A tryptophan on one of the target's helices marks this site, with nonpolar and charged side chains around it. The target is a YdhG-like domain-containing protein from Alphaproteobacteria, and the binder is an 87-residue miniprotein that meets it with two helices. All structures and binding outcomes here are computational predictions, not measurements.

Target sequence: MRPFDDPNVASAYEAFAADTRSGALDLRDLVFATAQELQPAVSVTEALRWGQPAYLSPKGTTIRLGGHTSARFALFVHCQTRLIGEFTSAFPGADRIDGNRAILFDEVGQIDPVRHGWLIARALTYHR

Starting binder: SADRDAEAELRSARSMEKFAKKFPEALKFFVVGMRLFVKWIYKKYPTFSKKAKRLLKKHKKLLKKMEKALKAYKKARRAAGLSDDDN

Structure prediction before any mutation:
């Protein structure tokens, strides 16, 4: 697991319910792994946005990770982007979706490095 | 289980292959995801059933096919005098 540089982000993960925390931490690892696999590799800044762990890149749009009222944990993207539409066109029917803003997860086993890595890679490079 | 993870991955990869035929610029993102899966599954499971090994072999063959397609796409763009935002 990648260490935390920002103690406020670490505190936000500690504040999650255990089921949310485990899923959010797995998605966090996927964000950093995806950034390293991009060519060229993408620099990711970890911070808080709206009290949630957030992942920012120079030419991307913000990813946020956390809980959701209708799911155990979620991967959030900016609702005004085309990210969810592109994702559902590439992988129709594969995930539970909250509008244009979130992929919803009910268990860690639903994380798919290919599918969700694709979405993360698009988000991290969205403005290129 | 490794069997379930490998099966889910092949479904995702088939969807990606179909999408990439229409939008070849997406190949670089699919290759990223497929490489991540290979690293992830070998880290997660110490051993694999015969079924999981067979499914992973299919996945690796598809990954090589997509890497070749990406290389060909980049070569075609360079020959046409275009540049991409990737290296």
């Amino acid at each position: 697991m990648r260490p935390f540089d920002d103690p406020n982000v670490a505190s936000a993960y500690e504040a999650f319910a255990a089921d949310t925390r485990s899923g959010a931490l797995d998605l966090r690892d996927l964000v950093f792994a995806t950034a390293q696999e991009l060519q060229p590799a993408v620099s990711v800044t970890e911070a808080l946005r709206w009290g949630q762990p957030a992942y920012l890149s120079p030419k991307g749009t913000t990813i946020r990770l956390g809980g959701h009222t209708s799911a155990r944990f979620a991967l959030f993207v900016h609702c005004q982007t085309r990210l969810i539409g592109e994702f559902t066109s590439a992988f129709p029917g594969a995930d539970r979706i909250d509008g244009n803003r979130a992929i919803l997860f009910d268990e860690v086993g639903q994380i798919d490095p290919v599918r969700h890595g694709w979405l993360i890679a698009r988000a991290l490079t969205y403005h290129r | 289980s490794a069997d379930r993870d490998a099966e889910a991955e092949l479904r995702s990869a088939r969807s990606m292959e179909k999408f990439a035929k229409k939008f070849p610029e997406a190949l670089k993102f699919f290759v990223v995801g497929m490489r991540l899966f290979v690293k992830w599954i070998y880290k997660k499971y110490p051993t694999f059933s015969k079924k999981a090994k067979r499914l992973l072999k299919k996945h690796k063959k598809l990954l090589k096919k997509m890497e070749k397609a990406l290389k060909a796409y980049k070569k075609a763009r360079r020959a046409a005098g275009l540049s991409d935002d990737d290296n």

Each trial is compared with the baseline, the best design up to that point.

Q: Glu9, on the binder's first helix, lies against target Val114 and near Asp112. What does p.Glu9Ala do?

A: It is computed to be highly favorable and enters the baseline. Ala9 only grazes those residues, while binder Met16 gains contact with target Trp118, and binder Arg35 with target Glu37. The likely benefit is relief of repulsion between two negative charges.

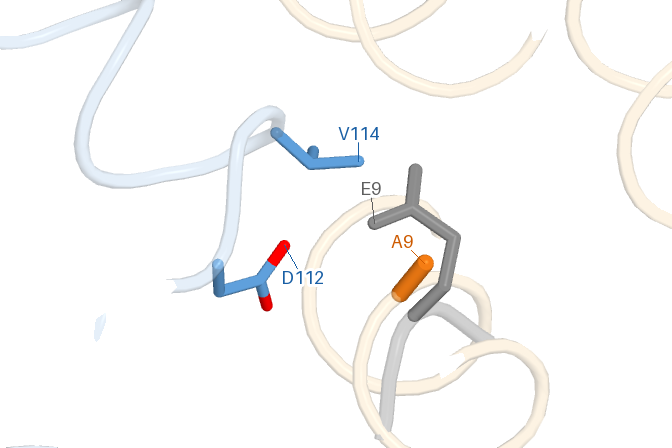
The replacement p.Glu9Ala, with the old side chain gray, the new one orange, and target Asp112 and Val114 blue. Dashes in these pictures mark polar contacts in a single prediction; the discussion ignores those that don't recur across predictions.

Q: Binder Ala9 grazes target Asp112 and Val114, Ser12 hydrogen-bonds to target Asp112 and Arg115, and second-helix Arg35 touches target Glu37. How does p.Ala9Arg/p.Ser12Lys/p.Arg35Gln fare?

A: By the model, it is far less likely to bind, and the baseline stands. No reliable complex emerges. Long, positive side chains may crowd the area near target Arg115, but no single replacement can be blamed.

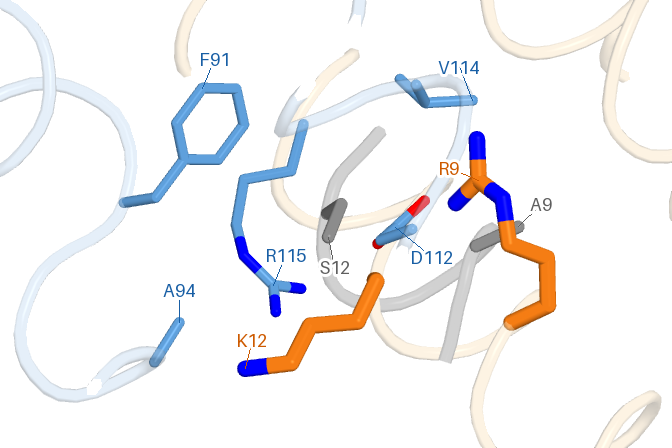
The replacements p.Ser12Lys and p.Ala9Arg near target Phe91, Asp112, Val114 and Arg115.

Q: On the binder's second helix, Leu36 rests against target Ala33, Thr34 and Glu37. What follows from p.Leu36Glu?

A: The change is computed to be strongly unfavorable and is dropped. The binder can no longer be placed with confidence, plausibly because a negative charge replaces a nonpolar contact beside the target's acidic Glu37.

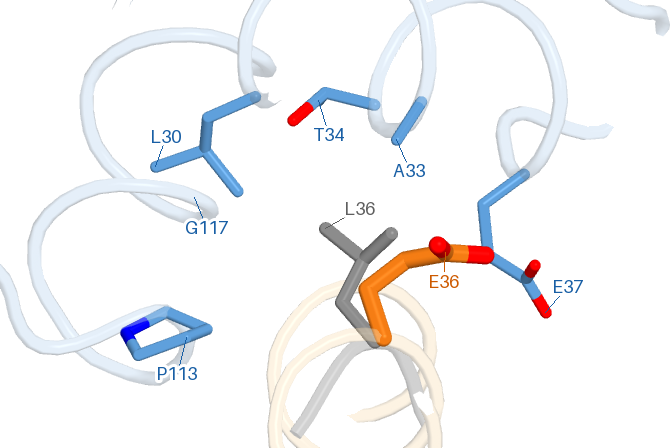
The p.Leu36Glu variant laid onto the earlier pose, by target Ala33, Thr34 and Glu37.

Q: Phe29, also on the binder's second helix, touches target Leu38, Trp118, Ala121 and Arg122. What about p.Phe29Pro?

A: Predicted binding is about the same, so Phe29 stays. Proline keeps target Trp118 and Arg122, and among other shifts binder Lys28 gains a hydrogen bond to the backbone of target Gln39. The aromatic ring appears dispensable.

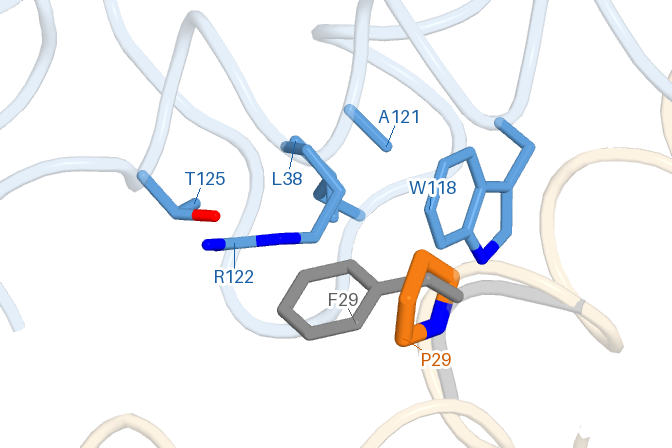
The replacement p.Phe29Pro among target Leu38, Trp118, Ala121 and Arg122.

Q: The binder ends in a loop whose Asn87 brushes target Arg128. What is the effect of p.Asn87Asp?

A: It is computed to be neutral and is not kept. Asp87 finds no lasting partner, perhaps because the chain end is too mobile to hold a salt bridge.

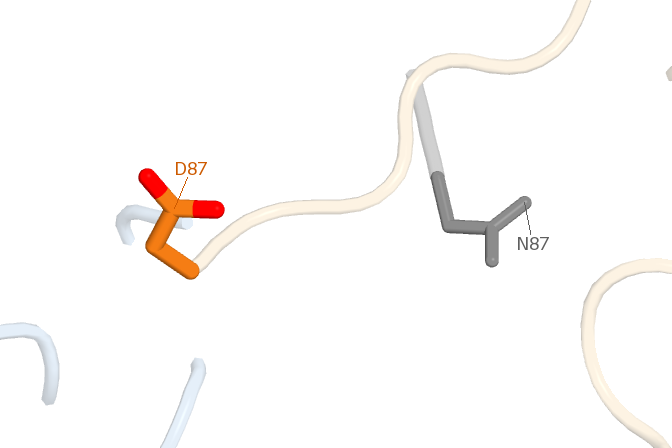
The replacement p.Asn87Asp, with the old binder laid onto the new pose and no target residue close enough to draw.

Q: On the binder's first helix, Ser15 touches target Phe91, and Phe19 covers target Ser89 and Ala90. On its second, Val32 meets target Glu37 and Leu38. What comes of p.Ser15Val/p.Phe19Ser/p.Val32Ile?

A: This variant is less likely to bind, by the model, and is set aside. Val15 retains target Phe91, Ile32 keeps only target Leu38, and Ser19 scarcely reaches target Ala90. Losing the ring's broad surface is a plausible cause, though it is not isolated.

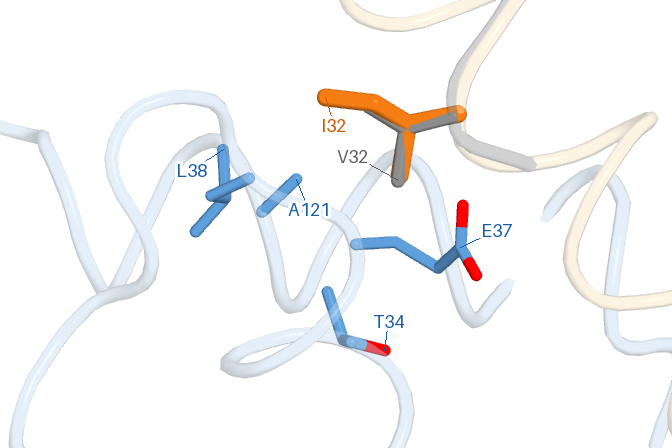
The replacement p.Val32Ile beside target Thr34, Glu37, Leu38 and Ala121.

Q: Binder Phe29 still meets target Leu38, Trp118, Ala121 and Arg122. What happens when p.Phe29Tyr adds a hydroxyl?

A: The prediction hardly moves, and the baseline remains. Tyrosine keeps those contacts and hydrogen-bonds to target Thr125. That bond may merely repay the cost of taking the hydroxyl out of water.

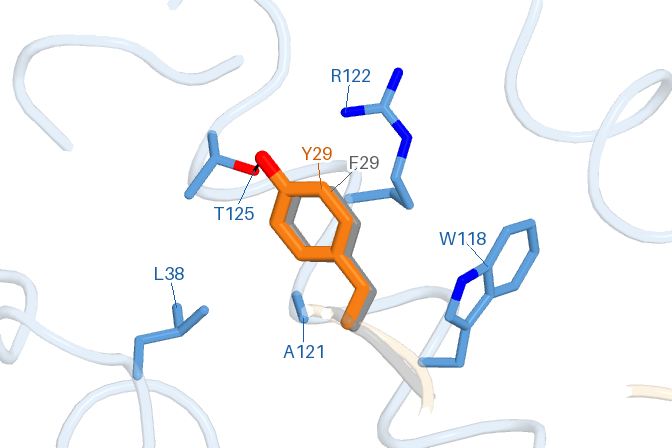
The replacement p.Phe29Tyr with target Leu38, Trp118, Arg122 and Thr125.

Q: Ala8, on the binder's first helix, skims target Asp112, Phe19 covers target Ser89 and Ala90, and second-helix Phe30 leans on target Trp118. How does p.Ala8Met/p.Phe19Tyr/p.Phe30Thr fare?

A: The combination is computed to be favorable, and all three replacements join the baseline. Met8 lies against target Asp112, and Tyr19 adds target Trp118 to its contacts as Thr30 largely withdraws from it. The fit around the tryptophan may improve, but the credit cannot be divided.

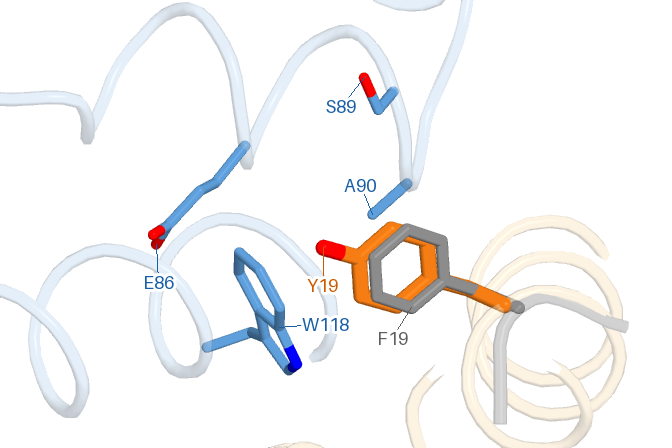
The replacement p.Phe19Tyr near target Glu86, Ser89, Ala90 and Trp118.

Q: Along the binder's first helix, Arg4 forms a salt bridge with target Glu107, Ala9 grazes target Asp112 and Val114, and Tyr19 meets target Ser89, Ala90 and Trp118. What does p.Arg4Met/p.Ala9Phe/p.Tyr19Arg do?

A: Binding becomes less likely, by the model, so none is kept. The salt bridge disappears, Phe9 contacts target Asp112 and Pro113, and Arg19 hydrogen-bonds to target Ser89 but leaves Trp118. The lost charge pair and aromatic contact may outweigh the additions.

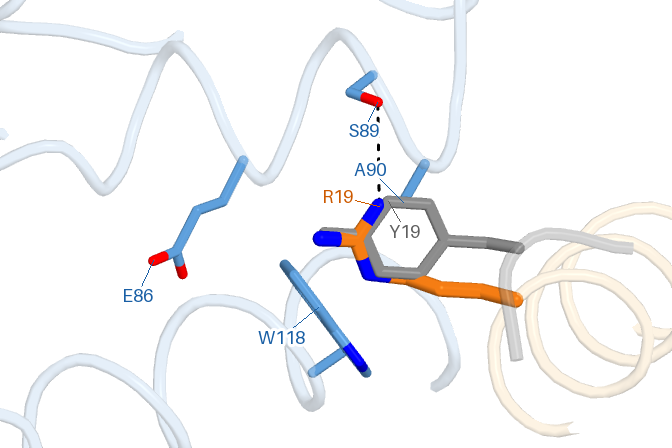
The replacement p.Tyr19Arg near target Glu86, Ser89, Ala90 and Trp118.

Q: Binder Ser12 sits against target Phe91 and Val114 while hydrogen-bonding to Asp112 and Arg115. What follows from p.Ser12Gln?

A: It is computed to be unfavorable, and serine stays. Glutamine keeps the nonpolar contacts but loses the hydrogen bonds, and binder Arg4 and Met8 lose their partners too. Serine's short reach probably places its hydroxyl where a longer polar side chain cannot bond.

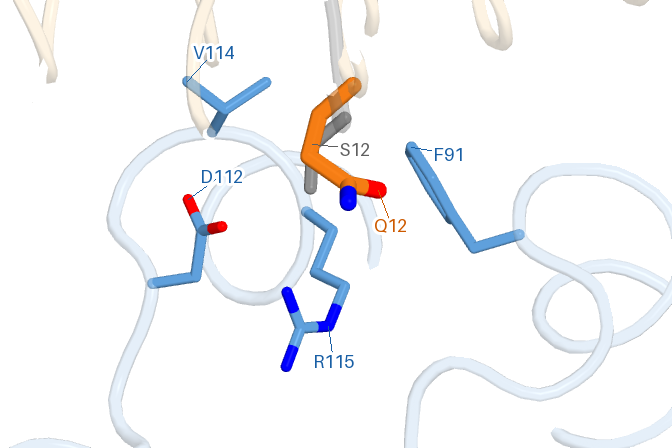
The replacement p.Ser12Gln among target Phe91, Asp112, Val114 and Arg115.

Q: Gly33, on the binder's second helix, makes only faint contact with target Pro113 and Val114. What about p.Gly33Trp?

A: The model finds this variant much less likely to bind, so glycine remains. No dependable arrangement of the two proteins is found. The helix probably passes too close to the target here to admit a bulky ring.

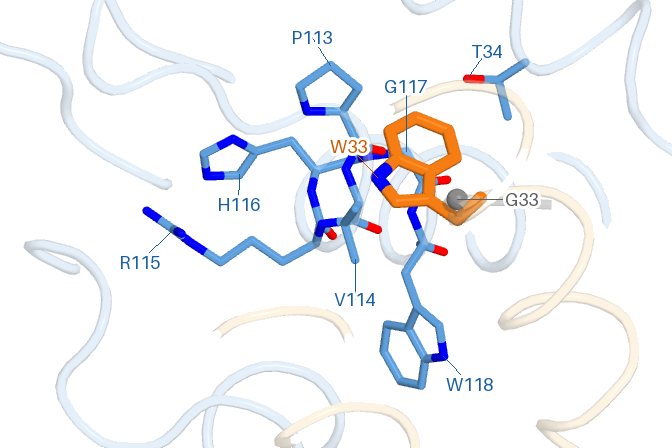
The p.Gly33Trp variant laid onto the earlier pose, by target Pro113, Val114, Gly117 and Trp118.

Q: Binder Arg35 lies alongside target Glu37. What is the effect of p.Arg35Lys?

A: Binding is about as likely as before, by the model, and arginine is retained. Lysine makes the same contact, suggesting that either long, positive side chain serves.

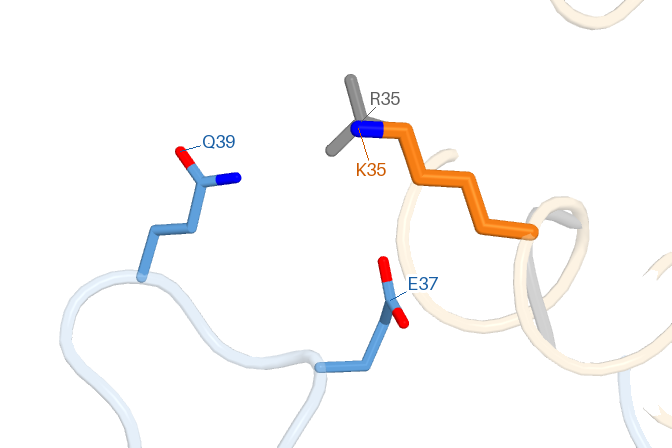
The replacement p.Arg35Lys beside target Glu37 and Gln39.

Q: In the binder, Met8 touches target Asp112, Tyr19 meets target Ser89, Ala90 and Trp118, and Phe29 meets target Trp118, Ala121 and Arg122. What comes of p.Met8Tyr/p.Tyr19Asn/p.Phe29Tyr?

A: Together they are computed to be unfavorable, leaving the baseline unchanged. Tyr8 hardly reaches target Asp112, Asn19 trades the ring's contacts for a hydrogen bond to the backbone of target Ala90, and Tyr29 bonds to target Thr125 and Arg128. Since p.Phe29Tyr alone is neutral on an earlier baseline, the cost probably lies at position 8, 19 or both.

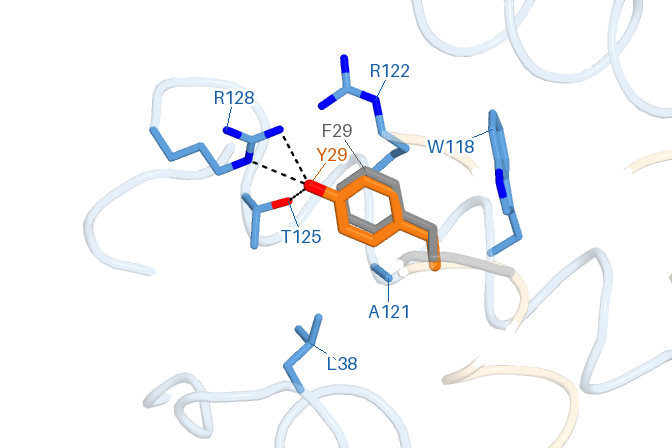
The replacement p.Phe29Tyr with target Trp118, Arg122, Thr125 and Arg128.

Q: Met16, on the binder's first helix, contacts target Phe91 and Trp118. How does p.Met16Ala fare?

A: By the model, this variant is more likely to bind, and it becomes the baseline. Ala16 keeps only target Phe91, while binder Ser12 settles against target Arg115 and binder Ser15 exchanges target Phe91 for a hydrogen bond to the Ala90 backbone. A smaller side chain may let the helix seat more comfortably.

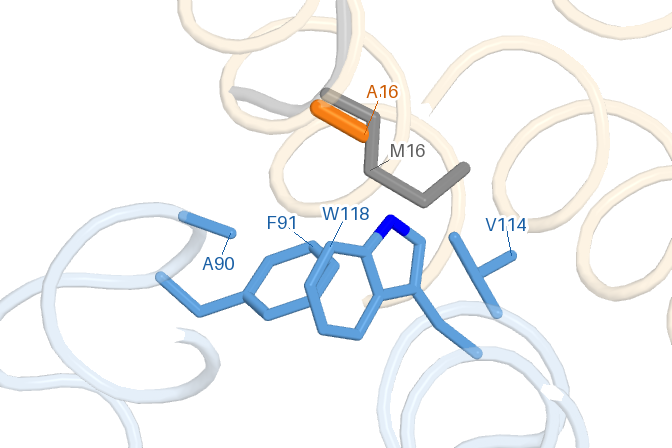
The replacement p.Met16Ala among target Ala90, Phe91, Val114 and Trp118.

Q: Binder Phe29 rests on target Trp118, Ala121 and Arg122. What does p.Phe29Arg do?

A: The computed result is essentially level, and Phe29 stays. Arginine touches target Trp118 and Arg122 and forms a salt bridge with Glu86. Repulsion from target Arg122 may cancel that attraction.

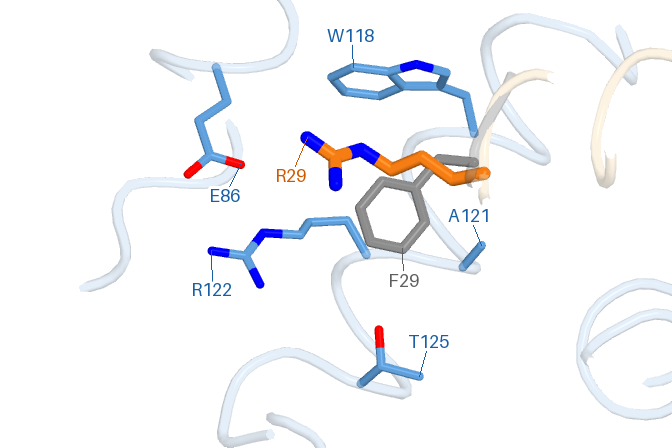
The replacement p.Phe29Arg near target Glu86, Trp118 and Arg122.

Q: Binder Tyr19 covers target Ser89, Ala90 and Trp118. What happens when p.Tyr19Phe removes its hydroxyl?

A: Little changes in predicted binding, so the baseline keeps tyrosine. Phenylalanine makes the same contacts, which suggests that the ring does the work.

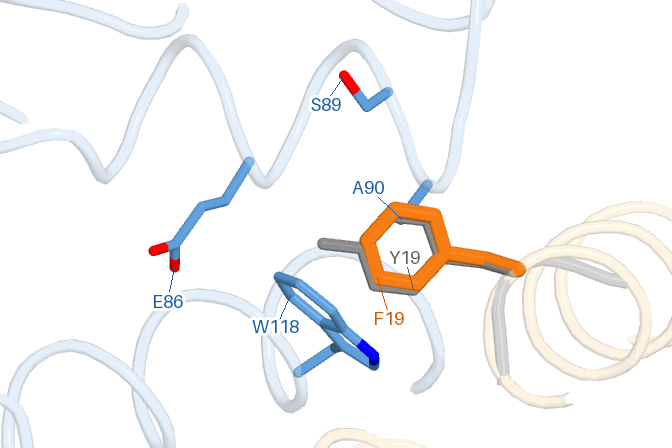
The replacement p.Tyr19Phe near target Ser89, Ala90 and Trp118.

Q: Lys39, on the binder's second helix, forms a salt bridge with target Glu37. What follows from p.Lys39His?

A: It is computed to make no real difference and is not adopted. Histidine only brushes target Glu37, so the salt bridge apparently contributes little, as is common where water competes for the charges.

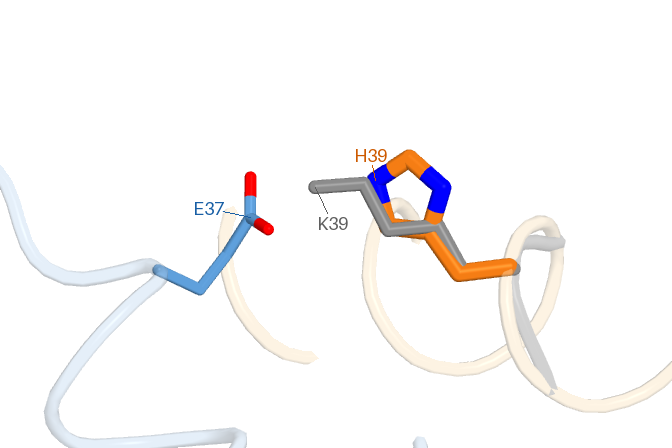
The replacement p.Lys39His beside target Glu37.

Q: Binder Ala16 touches target Phe91. What about p.Ala16Ser?

A: The two are about equally likely to bind, by the model, and alanine stays. Serine preserves the contact, while binder Asn87 comes against target Arg128. Small size seems to matter more than polarity at position 16.

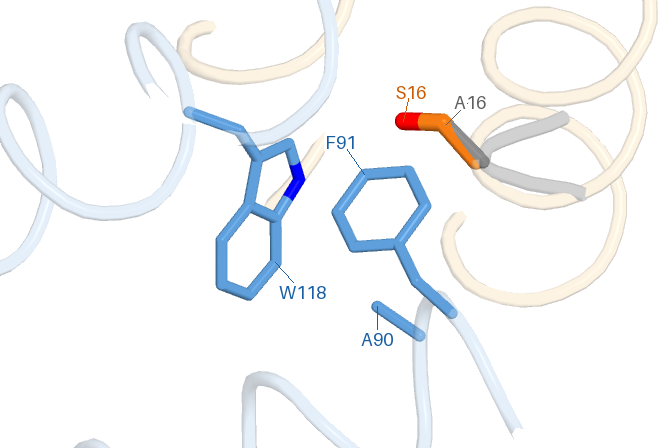
The replacement p.Ala16Ser by target Ala90, Phe91 and Trp118.

The best design overall carries p.Ala8Met/p.Glu9Ala/p.Met16Ala/p.Phe19Tyr/p.Phe30Thr and is predicted to be far more likely to bind than the start.

Final binder: SADRDAEMALRSARSAEKYAKKFPEALKFTVVGMRLFVKWIYKKYPTFSKKAKRLLKKHKKLLKKMEKALKAYKKARRAAGLSDDDN

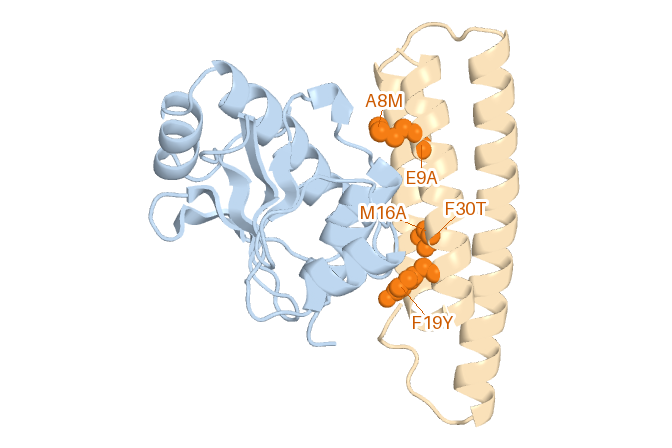
The whole final complex, with the target pale blue, the binder pale orange and side chains that differ from the start as orange spheres.

On the binder's first helix, the predictions favor a small, uncharged residue at 9 beside target Asp112, serine at 12 to bond with target Asp112 and Arg115, and a small residue at 16 against target Phe91. An aromatic ring at 19 appears to suit target Ser89, Ala90 and Trp118, although it is only removed alongside other replacements. Binder Met8 and Thr30 are likewise supported only as part of a group.

On the second helix, the predictions favor glycine at 33 and nonpolar leucine at 36. Binder Met34, Phe37 and Trp40, never varied, cover target Pro113 and Val114, while positions 29, 35 and 39 tolerate the single replacements tried. The things to avoid are negative charge facing target Asp112 or Glu37, long side chains at 12 or 16, and bulk at 33.